Side-chain preferences of a minibinder against an L,D-transpeptidase domain

The target is an alphaproteobacterial protein containing an L,D-transpeptidase catalytic domain. Its binding site combines exposed strands near both ends of the chain, a neighbouring helix and arginine-rich loops.

Target sequence: MGRTFPCSIGRGGIVPARAKREGDGATPDGTHRIVGMLYHPARLTPPADWALPTAPSGGWSDDSADPDYNLMVRLPHGHSHERLQRPDPLYDLILITDWNWPQAEPGRGSAIFLHTWRRPRFPTAGCVAFARADLLWIARRIKHRTRLIIRR

Starting minibinder, 92 residues: GSLIDWKKLMQSKYYRRAKDLFNYLRGILGLSKNEAEKIVLEALKIKDYKEFLKFVDKVYDKAAKYAKKNPGLVATFGDPDYDPDDLVVEYN

Here is the predicted structure of the unmutated complex.
Amino acid sequence: MGRTFPCSIGRGGIVPARAKREGDGATPDGTHRIVGMLYHPARLTPPADWALPTAPSGGWSDDSADPDYNLMVRLPHGHSHERLQRPDPLYDLILITDWNWPQAEPGRGSAIFLHTWRRPRFPTAGCVAFARADLLWIARRIKHRTRLIIRR
Amino acid sequence: GSLIDWKKLMQSKYYRRAKDLFNYLRGILGLSKNEAEKIVLEALKIKDYKEFLKFVDKVYDKAAKYAKKNPGLVATFGDPDYDPDDLVVEYN
């Protein structure tokens, strides 16, 4: 018997992967792979031996014009980006998916992560979000390249 | 450029909540920088600090109501219809 966790997705709902675009607020359907695990080293002990710590200078580019689109970047950065260490706890634990990664097609979307939610079932901009304890439970068991299957 | 002078705003009591709201809108909801700053600027027009906080809470509450209206989304680990290691996101 499996274990089931409440989650939230992008405010645009689950869309066919071929229709996903940067900025649409949607979560792409289909089969993806978990390709990284990041954690805030001042706020969390690593959930698994393959987890890598975030740094204050760590960012993630969401700019389709950036040569480093949908990759980790070092801050300060000259293109639009997210900061991986946030004042809130939302990115204390991140699982990185292979959506449009690492060879990103411009405009097809970026930064599709699994992360924690600020409030239960709050919509995201496309990520899949969980309660902190639930995401920690998942992270301790998930393996590099675990399939993430998102069904409409 | 930014619609908000964040360095000047750092000197005010509004900064932390304004920055938190901006980061939420940008990083979690995926609004553009311009869209997120416009919402934060609307909040910053409210000079009564208690009313400013109420506005910020209303933005968060709208997002929570959306999430509540989309019930049944779950992730399942170890679903018997899938490989034991798969994490499956679907409507329950």

All structures and changes in binding described here come from computation, not experiment. Initially, binder strand 1 (residues 73–77) pairs with the target's N-terminal strand and strand 2 (87–90) with its C-terminal strand, while helices 2 and 4 meet the loop around target Phe122. Each trial modifies the parent, the best design so far. Residues belong to the binder unless assigned to the target.

In trial 1, p.Val89Trp is predicted to be damaging. Val89, in strand 2, makes backbone hydrogen bonds with target Ile149 and Arg151 and rests against target Ile150. The variant cannot be placed reliably, so crowding by the bulky indole is only an inference.

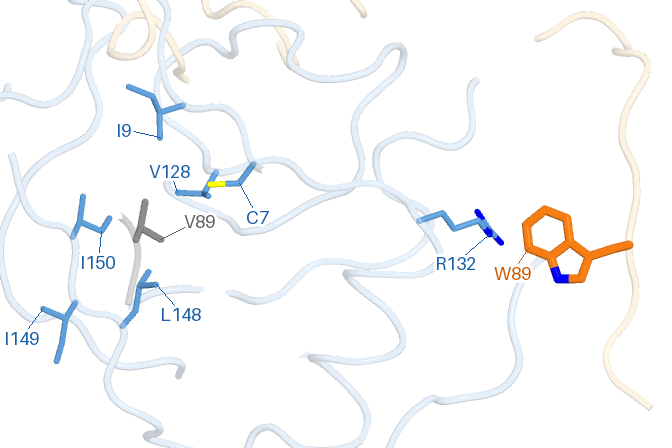
The p.Val89Trp variant overlaid on the parent's pose near target Ile149 and Ile150, with the old side chain gray, the new orange and target residues blue. Throughout, dashed lines are the polar contacts of just the one model drawn; a bond that most other predictions lack is treated as absent in the text.

Trial 2 combines p.Leu73Ile and p.Glu90Arg, and the predicted effect is positive. In strand 1, Ile73 keeps leucine's contacts with target Cys7, Ile9 and Arg121 and adds target Ile14. In strand 2, Arg90 lies against target Arg151, where glutamate formed a salt bridge. The binder shifts, and Phe77 gains target Phe5 and Ile138. Better hydrophobic packing may be responsible, but neither substitution is isolated. Both are carried forward.

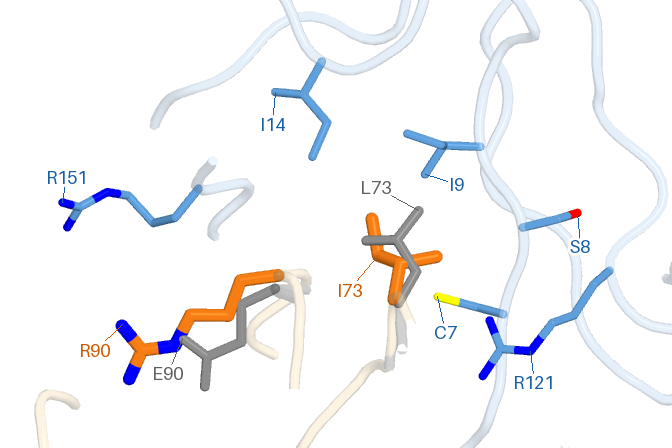
Substitutions p.Leu73Ile and p.Glu90Arg with target Cys7, Ile9, Ile14 and Arg151.

Trial 3, with p.Gly72Ala, p.Val89Trp and p.Arg90Lys, is far inferior by the score. In the parent, loop residue Gly72 grazes target Arg121, while Val89 and Arg90 lie along the target's C-terminal strand. No dependable binding geometry emerges. Tryptophan is again suspect, although the other substitutions may contribute.

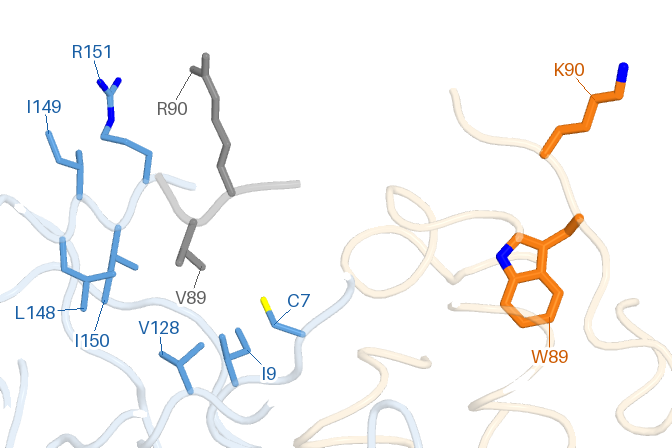
Substitutions p.Val89Trp and p.Arg90Lys overlaid on the parent's pose near target Ile149, Ile150 and Arg151.

In trial 4, p.Leu87Lys and p.Val88Ala are predicted to be tolerated. Leu87 pairs its backbone with target Arg147 and Ile149 and touches target Leu148, whereas Val88 makes only marginal contact. Neither replacement engages the target consistently, and the binder sits differently, so the tie does not show that the original arrangement can spare leucine. The parent stays.

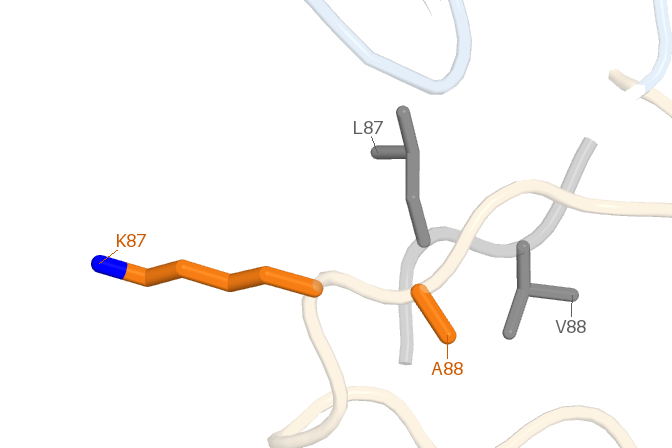
Substitutions p.Leu87Lys and p.Val88Ala, with the parent overlaid on the new pose.

Trial 5 tests p.Thr76Trp, which is predicted to weaken binding greatly. Thr76, in strand 1, hydrogen-bonds to target Thr4. Tryptophan removes the hydroxyl and adds bulk, plausibly disrupting strand pairing, though the variant's placement is too uncertain to tell.

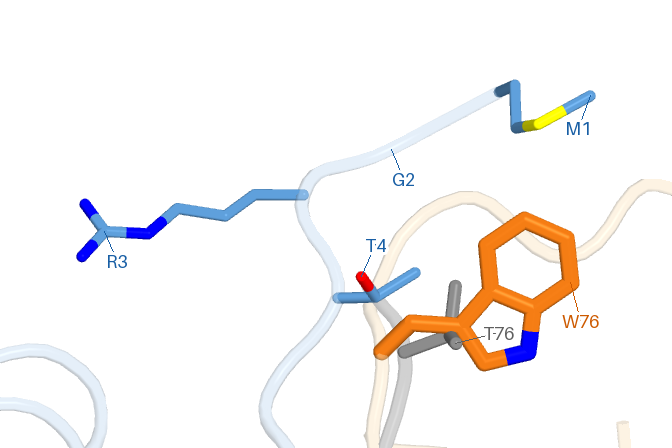
Substitution p.Thr76Trp beside target Gly2, Arg3 and Thr4.

The predicted effect of p.Ala64Glu with p.Arg90Glu, in trial 6, is negative. Ala64, in helix 4, brushes target Pro120, while Glu64 finds no stable partner. Glu90 restores the salt bridge to target Arg151, but the binder shifts and Phe77 loses target Phe5 and Ile138. The recovered charge pair appears insufficient to compensate.

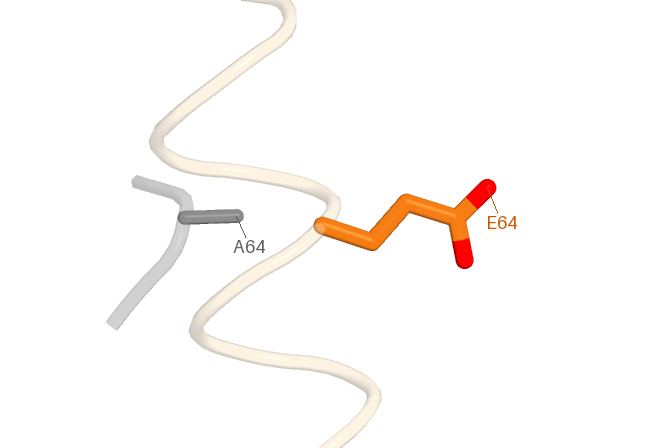
Substitution p.Ala64Glu, with the parent overlaid on the new pose.

In trial 7, p.Asp86Lys is predicted to be harmful. Asp86, in the loop before strand 2, forms a salt bridge with target Arg147. Lysine still lies against target Arg147 and Ile149 but brings two positive charges together, the likely source of the penalty.

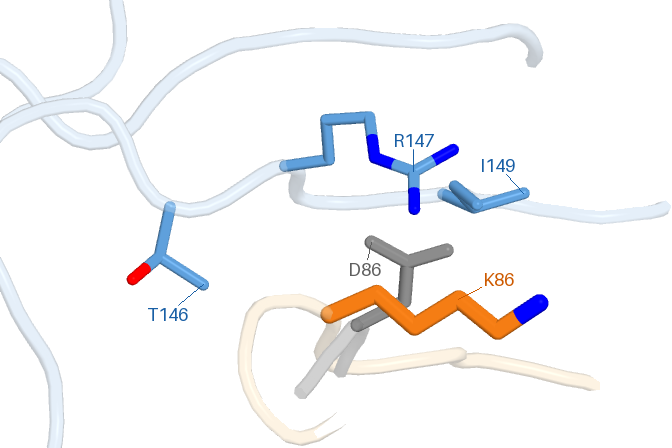
Substitution p.Asp86Lys with target Thr146, Arg147 and Ile149.

Trial 8 introduces p.Arg16Ser, p.Arg17Ile and p.Tyr49Glu and is far superior by the score. None of the old residues holds a lasting contact. In helix 2, Ser16 now hydrogen-bonds to the backbone of target Arg83, and Ile17 settles against target Pro87 and Asp88. Glu49, in helix 4, just reaches target Pro87, and Met10 gains target Gly78, His79 and His81. Removing two arginines may ease the approach to these loops, though individual contributions are unresolved. All three substitutions enter the parent.

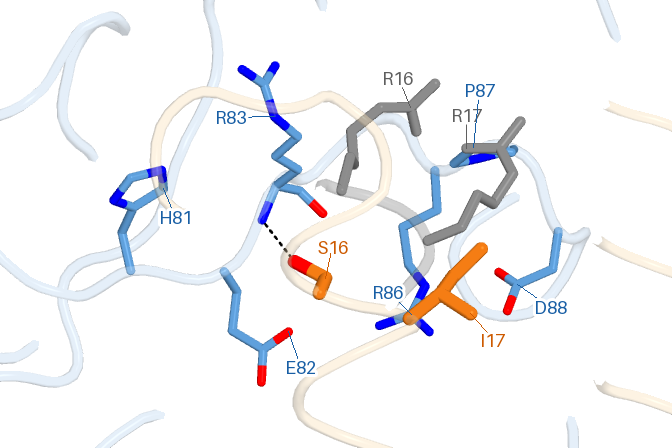
Substitutions p.Arg16Ser and p.Arg17Ile near target Arg83, Pro87 and Asp88, with the previous parent overlaid on the new pose.

In trial 9, p.Arg90Lys is predicted to be harmless. Lysine rests against target Arg151 much as arginine does, consistent with a conservative exchange, and is not adopted.

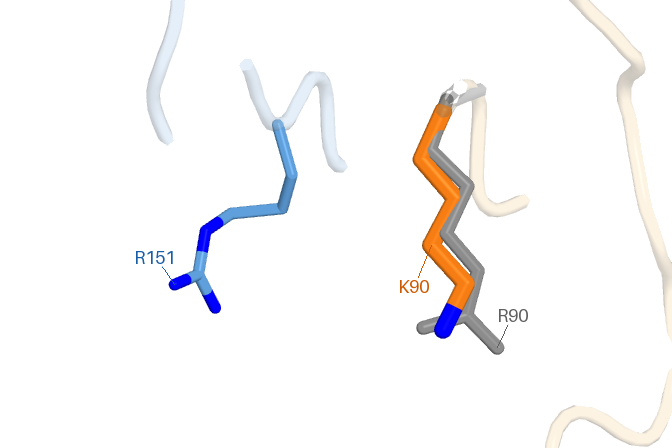
Substitution p.Arg90Lys beside target Arg151.

Trial 10 combines p.Tyr15Ser, p.Tyr60Arg and p.Ile73Trp, which together are predicted to weaken binding. In helix 2, Ser15 loses tyrosine's contacts with target Ser80 and His81. In helix 4, Arg60 leaves target Arg118 and Phe122 for a salt bridge with target Asp134, near the like charge of target Arg3. Trp73 keeps its strand pairing and extends its packing. The binder shifts, and the lost tyrosine contacts may outweigh these gains.

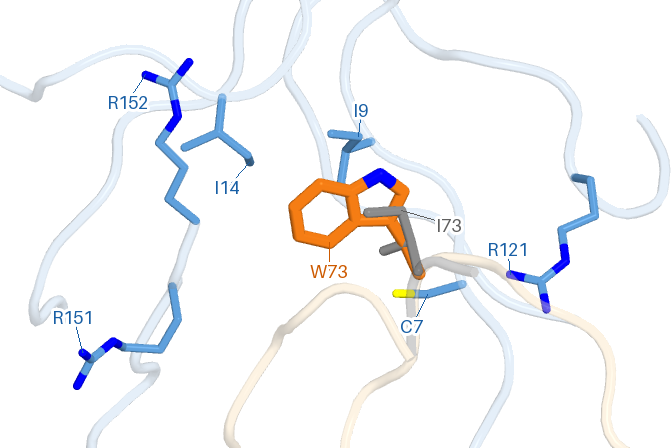
Substitution p.Ile73Trp among target Cys7, Ile9, Ile14 and Arg152.

Trial 11, comprising p.Lys19His, p.Asp57Gln and p.Val89Phe, is inferior by the score. Salt bridges disappear between Lys19 (helix 2) and target Asp62, and between Asp57 (helix 4) and target Arg119. Phe89 reaches more hydrophobic residues, including target Val128 and Phe130, but loses backbone pairing with target Arg151. Any of these losses could matter.

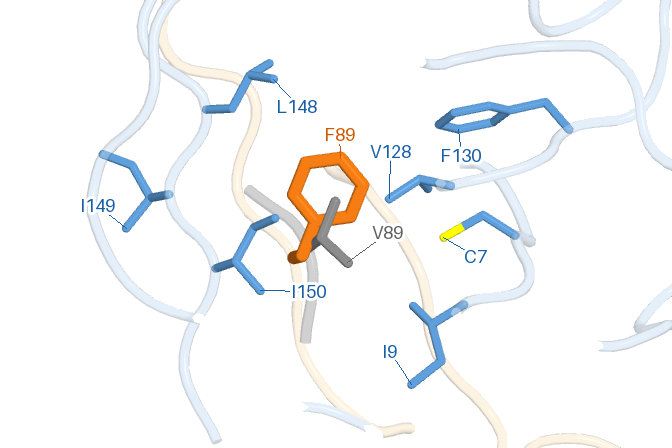
Substitution p.Val89Phe among target Cys7, Val128, Phe130 and Ile150.

For p.Asn70Gln and p.Ile73Gln, in trial 12, the predicted effect is neutral. Loop residue 70 gives up its hydrogen bonds to target Ile9 and Arg121, while Gln73 preserves isoleucine's contacts. The contacts do not explain why the loss costs so little. The parent is retained.

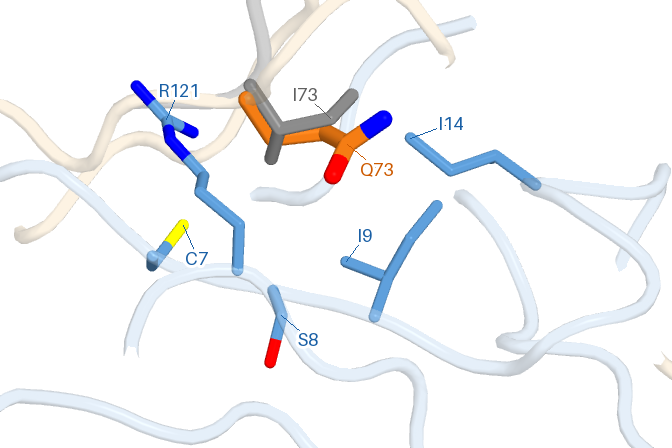
Substitution p.Ile73Gln with target Cys7, Ile9 and Arg121.

In trial 13, p.Asp20Leu, p.Asp79Tyr and p.Arg90Lys are predicted to be damaging. Asp20, in helix 2, forms salt bridges with target Arg86 and Arg118, which leucine merely skims. Loop position 79 has no persistent contact in either form, and Lys90 alone is tolerated, so the lost charge pairs are the likeliest cause.

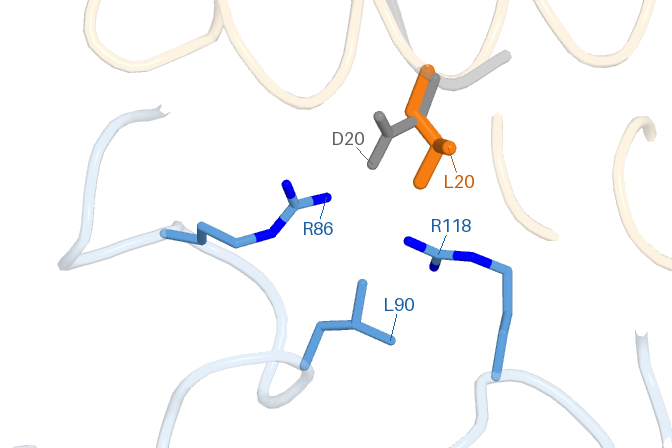
Substitution p.Asp20Leu near target Arg86, Leu90 and Arg118.

Trial 14 tests p.Tyr24Asp, which is predicted to be highly advantageous. This helix 2 position trades aromatic packing against target Phe122 for a salt bridge with target Arg118. Sitting one turn from Asp20, the new carboxylate probably complements this basic patch better than a ring does. Asp24 is carried forward.

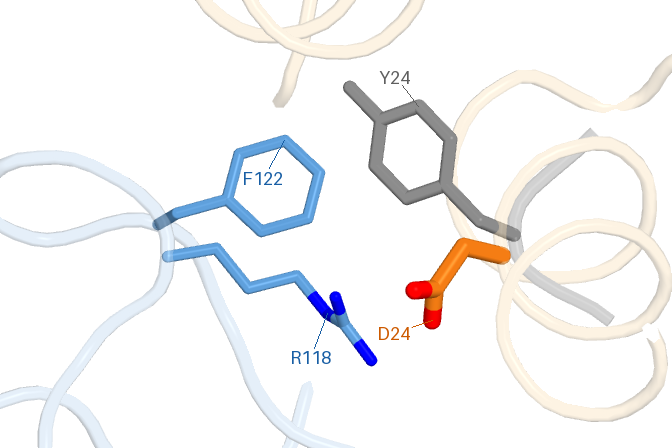
Substitution p.Tyr24Asp with target Arg118 and Phe122.

In trial 15, p.Phe77Ser is predicted to be tolerated. Serine loses the ring's contacts with target Phe5, Ile138 and Arg141 but still touches target Trp137 and pairs with the backbone of target Arg3. That pairing, and a new salt bridge from Asp85 to target Lys143, may cushion the loss. The parent keeps Phe77.

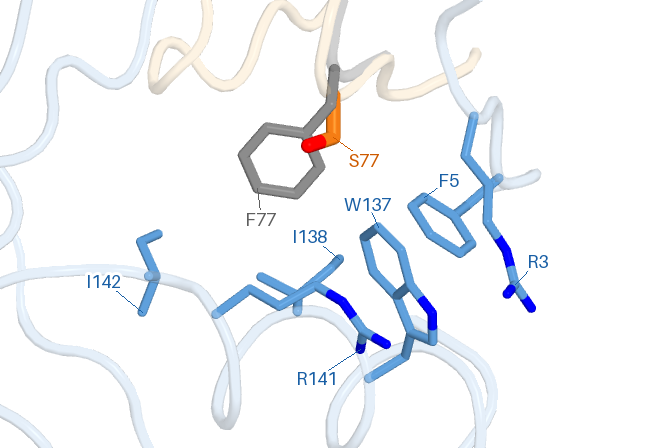
Substitution p.Phe77Ser near target Arg3, Phe5, Trp137 and Ile138.

Predicted binding is essentially unchanged by p.Asp83Ser in trial 16. This loop position loses its salt bridge to target Arg147, perhaps cheaply because Asp86 engages the same arginine. Asp83 remains.

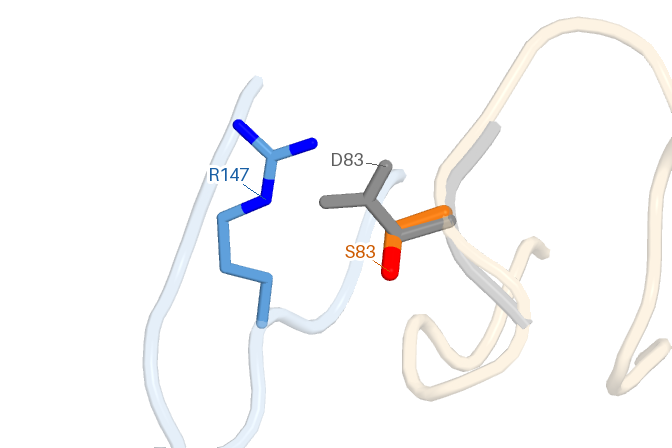
Substitution p.Asp83Ser beside target Arg147.

In trial 17, p.Arg90Gln is predicted to be harmless. Glutamine removes a positive charge beside target Arg151 but also most of the contact with it, effects that may cancel. It is not adopted.

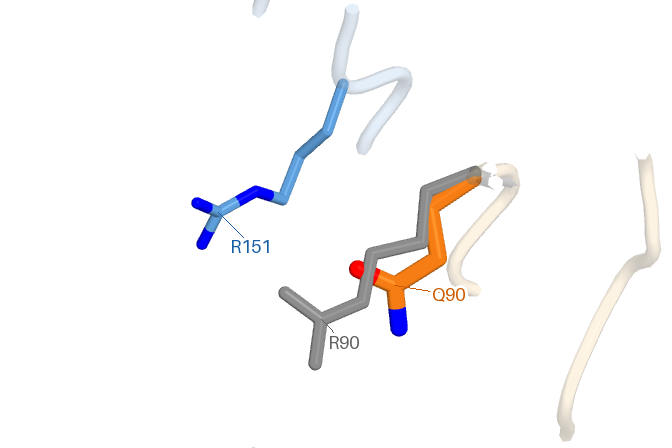
Substitution p.Arg90Gln beside target Arg151.

The best design is that of trial 14, far superior to the start by the score and with a confidently predicted interface. It carries p.Arg16Ser, p.Arg17Ile, p.Tyr24Asp, p.Tyr49Glu, p.Leu73Ile and p.Glu90Arg.

Final sequence: GSLIDWKKLMQSKYYSIAKDLFNDLRGILGLSKNEAEKIVLEALKIKDEKEFLKFVDKVYDKAAKYAKKNPGIVATFGDPDYDPDDLVVRYN

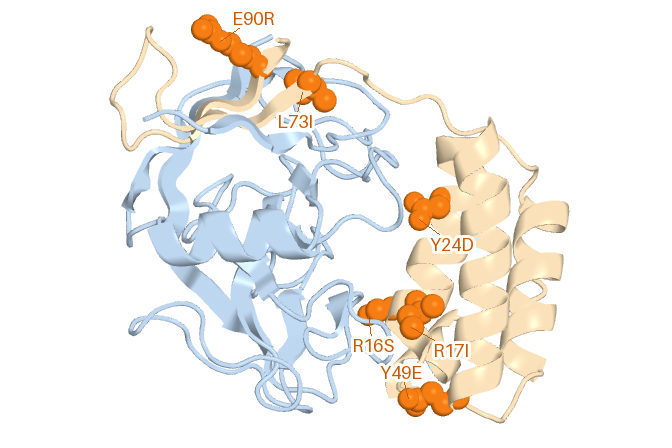
The final complex, with the target pale blue, the binder pale orange and side chains that differ from the start as orange spheres.

The predictions favor a binder that pairs with both target strands and presents acidic side chains to nearby arginines. The clearest cases are Asp24 facing target Arg118 and Asp86 facing target Arg147. Combined substitutions give less direct support to Asp20 and Asp57, to Lys19 opposite target Asp62, and to tyrosines at 15 and 60. A small polar residue at 16, a hydrophobic one at 17 and glutamate at 49 are favored as a group around target Arg83 and Pro87.

Along the strands, the predictions favor compact, branched Thr76 and Val89, with isoleucine at 73 against target Cys7 and Ile9, although glutamine also appears acceptable there. Positions 77 and 83 tolerate serine, and 90 tolerates lysine or glutamine. The models disfavor tryptophan at 76 or 89, a positive charge at 86, and combinations that strip the helices of their salt bridges to the target.